Target, a GTP-binding protein from Gammaproteobacteria (possibly a single domain of it): MRYTRNMVTGASTANLAIILIDARNGVVEQTIRHSYLVSLLGIKHIVVCINKMDMVDYSGDVYHSIIDKYRVLAQQLKLQDVTYIPVSALK

Starting binder, a 119-residue nanobody: QVQLVESGGGLVQAGGSLRLSCAASGSISSFYLMGWYRQAPGKQRELVATIFETGVIYYADSVKGRFTISRDNAKNTVYLQMNSLKPEDTAVYYCRHYAQRSPYSVTYWGQGTQVTVSS

Backbone model:
Amino acid sequence: MRYTRNMVTGASTANLAIILIDARNGVVEQTIRHSYLVSLLGIKHIVVCINKMDMVDYSGDVYHSIIDKYRVLAQQLKLQDVTYIPVSALK
Amino acid sequence: QVQLVESGGGLVQAGGSLRLSCAASGSISSFYLMGWYRQAPGKQRELVATIFETGVIYYADSVKGRFTISRDNAKNTVYLQMNSLKPEDTAVYYCRHYAQRSPYSVTYWGQGTQVTVSS
Repeated sequence: MRYTRNMVTGASTANLAIILIDARNGVVEQTIRHSYLVSLLGIKHIVVCINKMDMVDYSGDVYHSIIDKYRVLAQQLKLQDVTYIPVSALK
Repeated sequence: QVQLVESGGGLVQAGGSLRLSCAASGSISSFYLMGWYRQAPGKQRELVATIFETGVIYYADSVKGRFTISRDNAKNTVYLQMNSLKPEDTAVYYCRHYAQRSPYSVTYWGQGTQVTVSS
């Protein structure tokens, strides 16, 4: 889990959290724990990076299944601003 | 409710070019993932190119530098520009799109369009 916190001094800047999911493993217990912590911290903006997509040949089925599973978790945790990004190592 | 229709296939000589189109019709708000697959006789269907709603694009190694995927959101259409075609590119090409339907996504396949590259 990776997140950035900015000091709020009347600016429009908001907290951002980055949740990494290994595309080979999908949503696992560690993912659930990190997402729960993000929810407890009140972080408004979450970016879910579905990492190592090259290791699954950019399979749409893999990407789709991970997003669907995470959306269920996000609804349970009341995470409202979630963005999904496919990520891989450069070749 | 949603239909994907491929067009632009045909017979072409090696070294030639074709542009495939995949038009989506029906009542759908957006696709978060769109892609092209191909299946040659006796082989498994393989991913050729994918474009994500974020703008991230993936190409299979066998087509990199020769094929270009693009989209026109106003027309709900995804394109595959195929240049420098080789006989091994001969296959039925399918588009496949994923759309969100709460809480789960729905996927759609096109009917396929034949591409034949003669030597």

The site on the target comprises a helical stretch from Gly60 to Gln75, strand residues Tyr84 to Pro86, and loop residues Asp57, Tyr58 and Lys91. Numbering is sequential along each chain and follows no antibody scheme. All structures here are computer models, and every effect on binding is predicted from them, not measured.

Each candidate is made from the parent sequence, the best design up to that point. The first parent is the starting nanobody, which cannot be placed reliably on the target.

## Candidate 1: position 103

Pro103Tyr replaces a rigid CDR3 residue, whose contacts are unknown, with a large aromatic one. Should the binder carry it, affinity is predicted to fall. The pose remains uncertain, so no contact explains the loss.

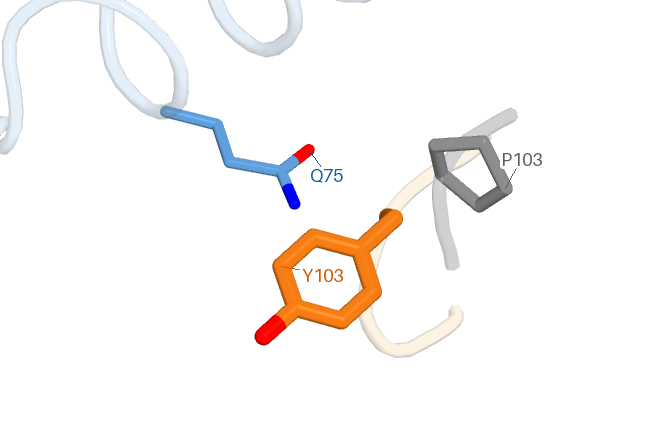
Pro103Tyr near target Gln75, with the old side chain gray, the new one orange and target residues blue. The close-ups each come from a single predicted structure, whose polar contacts are dashed; the text counts only contacts that most of the models share.

## Candidate 2: position 58

Tyr58Arg exchanges an aromatic ring in CDR2, also without known partners, for a flexible positive side chain. Predicted binding is down against the parent sequence. Neither model is reliable enough to show why, and the tyrosine stays.

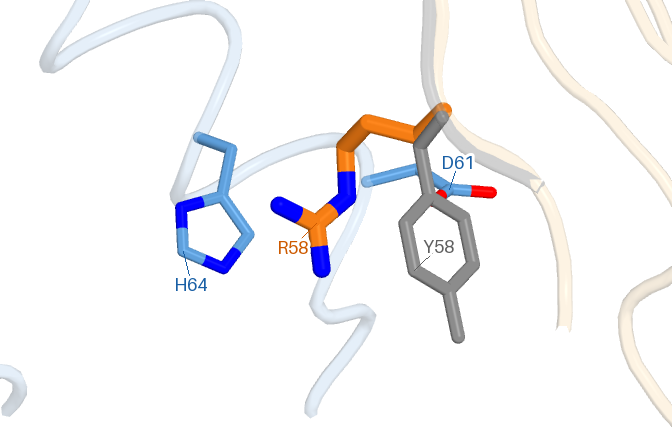
Tyr58Arg with target Asp61 and His64, the old binder laid onto the new pose.

## Candidate 3: positions 103 and 104

Pro103Leu + Tyr104Lys changes adjacent CDR3 residues, neither with established contacts. The computed outcome is a binder likely tighter than its parent, and both mutations are carried forward.

A credible pose now appears, with Leu103 resting against target Arg71 and Gln75 and Lys104 grazing Asp68 and Arg71. Leucine may suit the nonpolar stems of those long side chains, and losing proline may free the loop, but neither mutation can be credited alone.

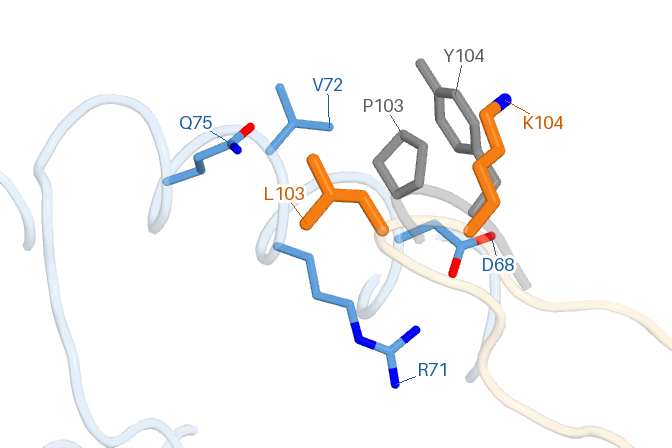
Pro103Leu + Tyr104Lys with target Asp68, Arg71, Val72 and Gln75.

## Candidate 4: position 105

Ser105Asp puts a negative charge in CDR3. The serine lies against target His64 and hydrogen-bonds to Asp68 and Arg71, its backbone also bonding to Asp68. Scoring the model suggests much poorer binding, and the pose becomes unreliable. A carboxylate could pair with Arg71, but it would probably repel Asp68 and cannot donate a hydrogen bond as the hydroxyl does.

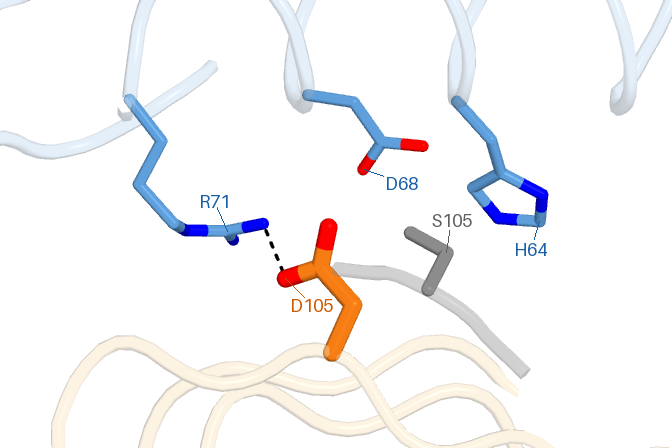
Ser105Asp with target His64, Asp68 and Arg71.

## Candidate 5: position 105

Ser105Lys places a positive charge at the same serine, amid target His64, Asp68 and Arg71. With this mutation, affinity is expected to fall sharply. Again no dependable pose emerges. Since both charges fare badly, a spot flanked by an acid and a base probably favors a small, neutral group able to bond with each.

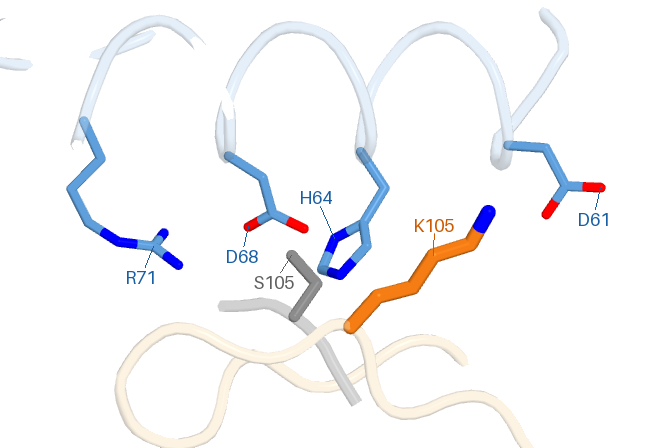
Ser105Lys with target Asp61, His64, Asp68 and Arg71.

## Candidate 6: position 58

Tyr58Val shrinks the CDR2 tyrosine, which in the current parent lies against the target's Asp57 and Tyr58. Modelled binding is down, and the binder can no longer be placed with confidence. Valine may be too short to reach the loop that the ring covers.

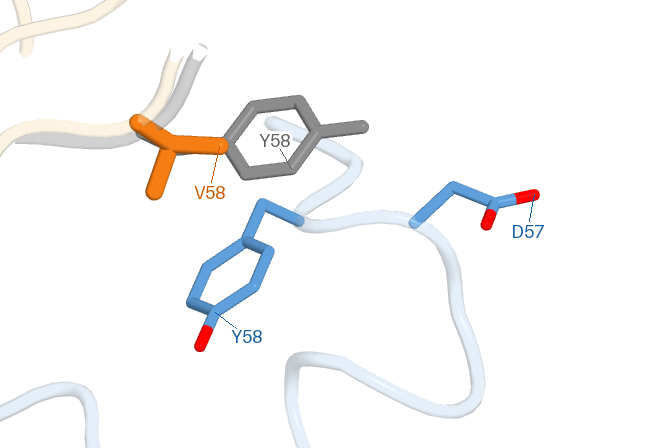
Binder mutation Tyr58Val with the target's Asp57 and Tyr58.

## Candidate 7: position 54

Thr54Val swaps a hydroxyl for a methyl group on a CDR2 residue that touches target Ile85. The prediction is a tighter binder, and this becomes the parent sequence.

Val54 keeps the Ile85 contact, and binder framework residue Leu47 now meets target Tyr58. The threonine makes no hydrogen bond to the target, so a nonpolar side chain of the same shape plausibly matches the isoleucine better.

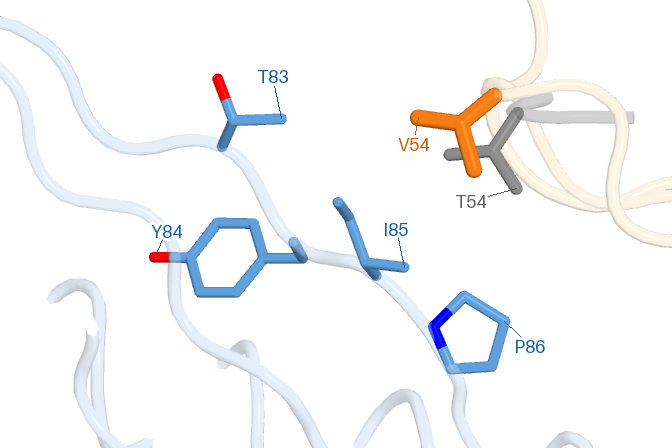
Thr54Val with target Thr83, Tyr84, Ile85 and Pro86.

## Candidate 8: position 100

Gln100Arg adds charge to a CDR3 residue that lies along target Arg71 and hydrogen-bonds to it. Scoring suggests essentially unchanged binding, so the parent is retained.

Arg100 still touches Arg71, but like charges now sit close together. Binder Ser105 loses its bond to Arg71, and binder Tyr32 leaves target Tyr63. The contacts do not explain why this costs so little.

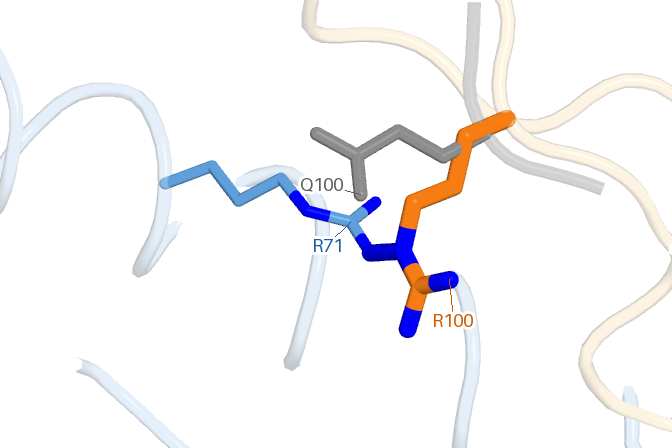
Gln100Arg with target Arg71.

## Candidate 9: position 103

Leu103Ile moves the branch point of the CDR3 side chain resting on target Arg71 and Gln75. Should the binder carry it, affinity is predicted to hold about steady, and leucine stays.

Ile103 keeps those contacts and adds Val72, while binder Leu47 parts from target Tyr58. This patch seems to accept either aliphatic shape.

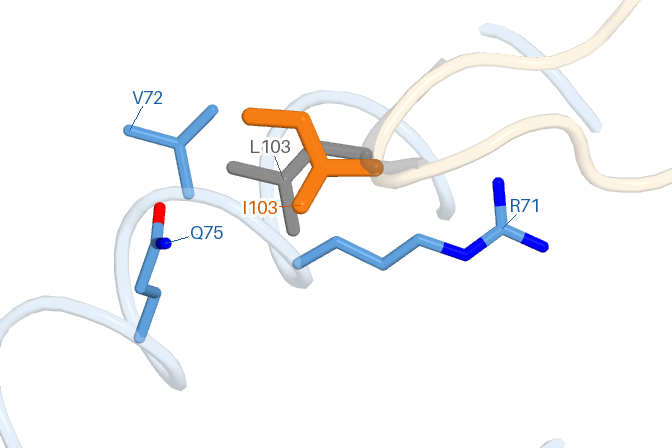
Leu103Ile with target Arg71, Val72 and Gln75.

## Candidate 10: position 98

Tyr98His shortens a CDR3 aromatic that covers target Gly60 and His64 and hydrogen-bonds to both the backbone and side chain of target Asp61. Predicted binding is far down against the parent, and the pose is uncertain. Histidine probably cannot both fill the space over the glycine and reach the aspartate as tyrosine does.

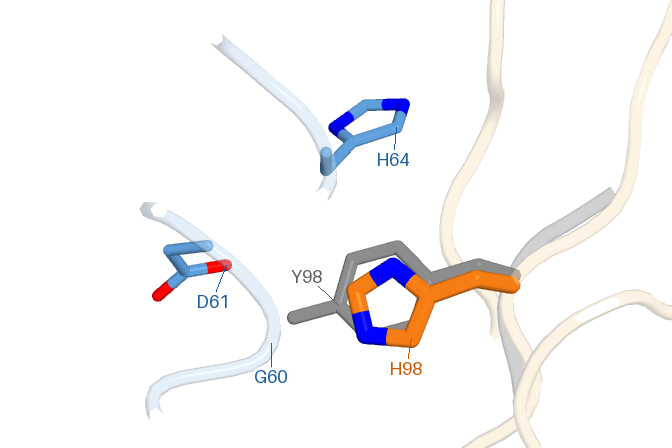
Tyr98His with target Gly60, Asp61 and His64.

## Candidate 11: position 33

Leu33Gln makes a CDR1 residue polar where it touches target Tyr63. The computed result is a binder likely tighter than its parent, and the mutation is kept.

Gln33 lies against target His64 and hydrogen-bonds to it, and binder Ser105 gains a bond to the same histidine. Neither Gln33 nor binder Tyr32 now touches Tyr63. Satisfying the polar histidine ring appears to be worth more than that lost packing.

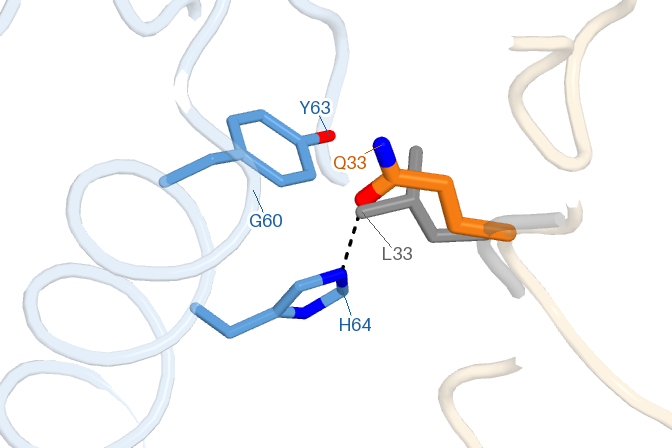
Leu33Gln with target Gly60, Tyr63 and His64.

## Candidate 12: position 56

Val56Trp greatly enlarges a CDR2 residue that sits on target Pro86. Scoring predicts poorer binding, so valine remains.

Trp56 touches both Pro86 and target Tyr58, but binder Phe52 loses its contact with that tyrosine and binder Ser105 loses its bond to His64. The bulky ring may win its extra contact by displacing better ones.

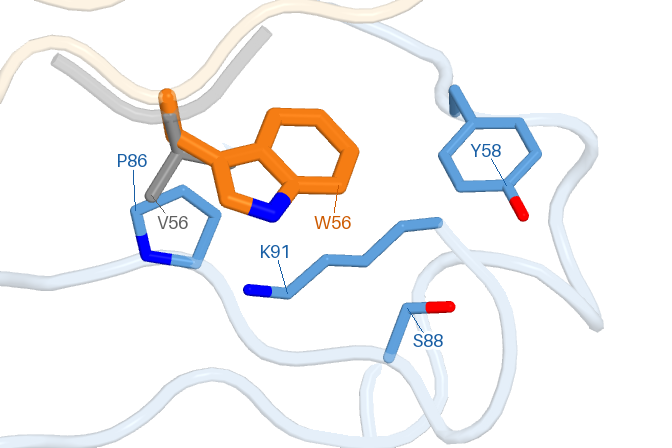
Val56Trp with target Tyr58, Pro86, Ser88 and Lys91.

## Candidate 13: position 32

Tyr32Ile puts a compact aliphatic side chain in CDR1, where the tyrosine only brushes target His64. With this mutation, affinity is expected to rise substantially, and the candidate becomes the parent sequence.

Ile32 nestles against His64, while binder Gln33 gives up its packing there but keeps its hydrogen bond. Isoleucine probably fits the helix surface more snugly, although so modest a change in contacts does not fully explain the size of the gain.

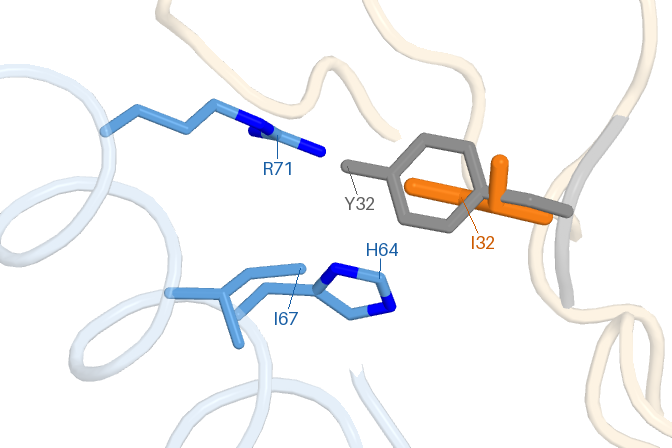
Tyr32Ile with target His64, Ile67 and Arg71.

## Candidate 14: position 58

Tyr58Leu places a medium-sized nonpolar residue where the binder's tyrosine meets the target's Tyr58. Modelled binding is down against the parent.

Leu58 still reaches that tyrosine, but binder Phe52 no longer does. With arginine and valine also predicted to be weaker, the position seems to prefer an aromatic ring, perhaps to hold this cluster of rings together.

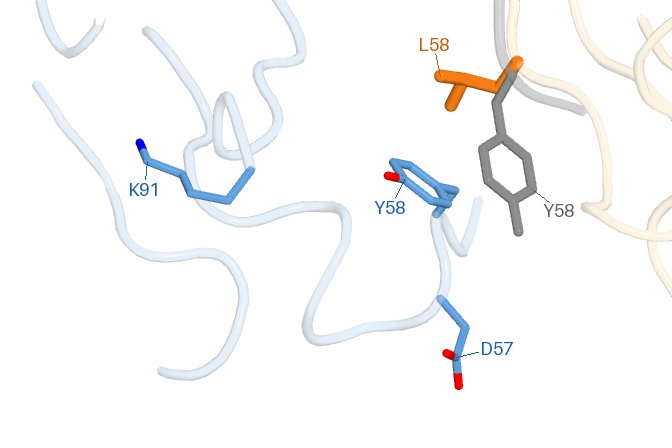
Binder mutation Tyr58Leu with the target's Asp57, Tyr58 and Lys91.

## Candidate 15: positions 100 and 105

Gln100Tyr + Ser105Arg enlarges two CDR3 residues. The glutamine touches and bonds to target Arg71, and the serine bonds to His64, Asp68 and Arg71. The predicted outcome is a much looser binder.

Locally the model looks attractive: Tyr100 hydrogen-bonds to Asp68 and Arg71, Arg105 forms a salt bridge with Asp68, and binder Tyr98 gains packing on target Asp61. However, the serine's bonds are gone, and binder Phe52, Val54 and Leu103 pull away from target Tyr58, Ile85 and Arg71, respectively. The added bulk may unseat the binder. Earlier results cast suspicion on position 105, but the two effects are not separated.

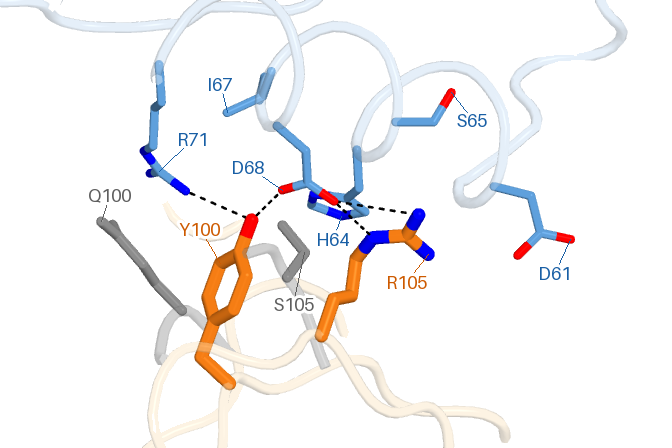
Gln100Tyr + Ser105Arg with target Asp61, His64, Ser65, Ile67, Asp68 and Arg71.

## Candidate 16: positions 52 and 53

Phe52Leu + Glu53Arg alters CDR2, where the phenylalanine contacts target Tyr58, Tyr63 and Pro86 and the glutamate has no consistent partner. Scoring suggests much poorer binding, with no trustworthy pose. Losing a ring that links loop, helix and strand is a plausible cause, though the charge reversal could also contribute.

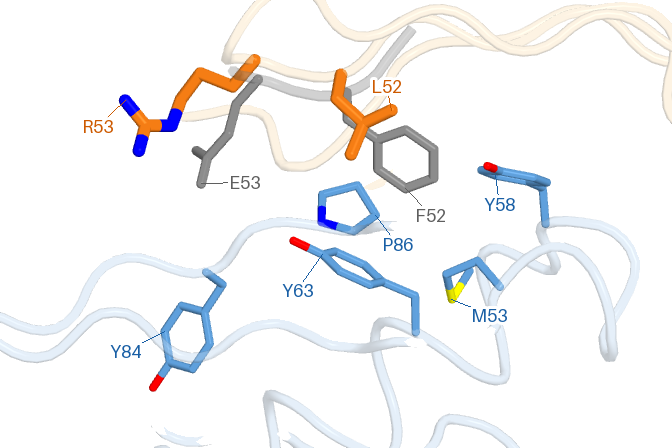
Phe52Leu + Glu53Arg with target Met53, Tyr58, Tyr63, Tyr84 and Pro86, the variant laid onto the earlier design's pose.

## Candidate 17: position 105

Ser105Val substitutes a small nonpolar side chain for the serine bonded to target His64, Asp68 and Arg71. Should the binder carry it, affinity is predicted to drop steeply.

Val105 touches His64 and Asp68 and preserves the backbone bond, but the side-chain hydrogen bonds vanish. Binder Val54 also leaves Ile85, and Gln100 and Leu103 stop packing against Arg71. Being small and neutral is apparently insufficient without the hydroxyl.

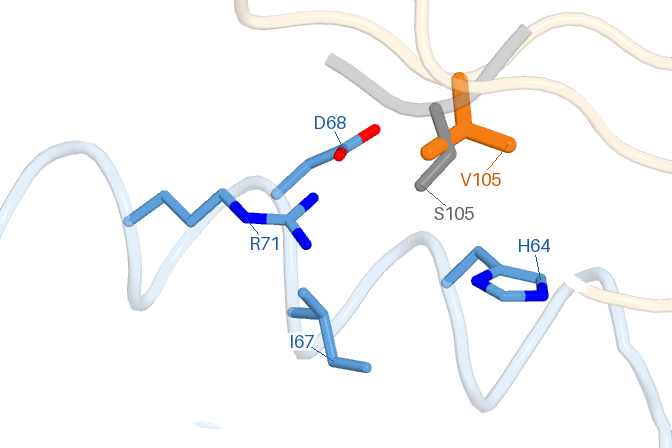
Ser105Val with target His64, Ile67, Asp68 and Arg71.

## Candidate 18: positions 96 and 105

Arg96His + Ser105Lys changes the CDR3 arginine that forms a salt bridge with target Asp61, along with the serine bonded to His64, Asp68 and Arg71. Computed binding is far down, and the pose is unreliable. Ser105Lys alone does comparable harm in an earlier parent, so this says little about Arg96His, even though histidine would probably weaken the salt bridge.

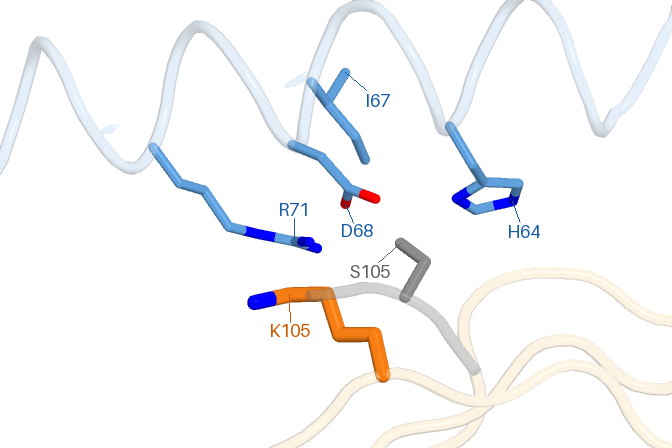
The Ser105Lys mutation with target His64, Ile67, Asp68 and Arg71, the variant laid onto the earlier design's pose.

## The resulting design

The best design is candidate 13, which carries Tyr32Ile + Leu33Gln + Thr54Val + Pro103Leu + Tyr104Lys. It has a confidently modelled interface and is predicted to bind far better than the starting nanobody.

Final sequence: QVQLVESGGGLVQAGGSLRLSCAASGSISSFIQMGWYRQAPGKQRELVATIFEVGVIYYADSVKGRFTISRDNAKNTVYLQMNSLKPEDTAVYYCRHYAQRSLKSVTYWGQGTQVTVSS

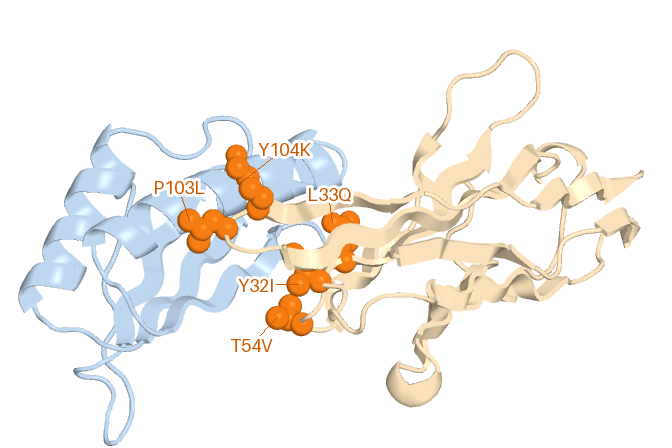
The whole final complex, with the target pale blue, the binder pale orange and side chains that differ from the start as orange spheres.

## What the target wants

Along the target helix, the predictions favor closely fitted hydrogen bonds. Binder Ser105 supplies a small hydroxyl among His64, Asp68 and Arg71, and Tyr98 covers Gly60 while bonding to target Asp61. Target His64 suits a compact aliphatic residue at binder position 32 and an amide at 33. Leucine or isoleucine serves at 103, near target Arg71 and Val72, and position 100 tolerates glutamine or arginine.

On the target's strand and loop, the predictions favor nonpolar packing: binder valines at 54 and 56 against Ile85 and Pro86, and tyrosine at 58 against the target's Tyr58. Binder Phe52 and the Arg96 salt bridge look worth keeping, though neither is tested alone, and nor is Lys104, which rests on target Asp68. In the binder framework, Leu47 touches target Tyr58, while Asp61 pairs with target Lys91 and Lys64 brings a like charge near it; all three are untested.

The models argue against charge, bulk or loss of the hydroxyl at binder position 105, histidine at 98, tryptophan at 56, and nonaromatic replacements at 58. New contacts deserve particular caution when they come at the expense of packing elsewhere in the interface.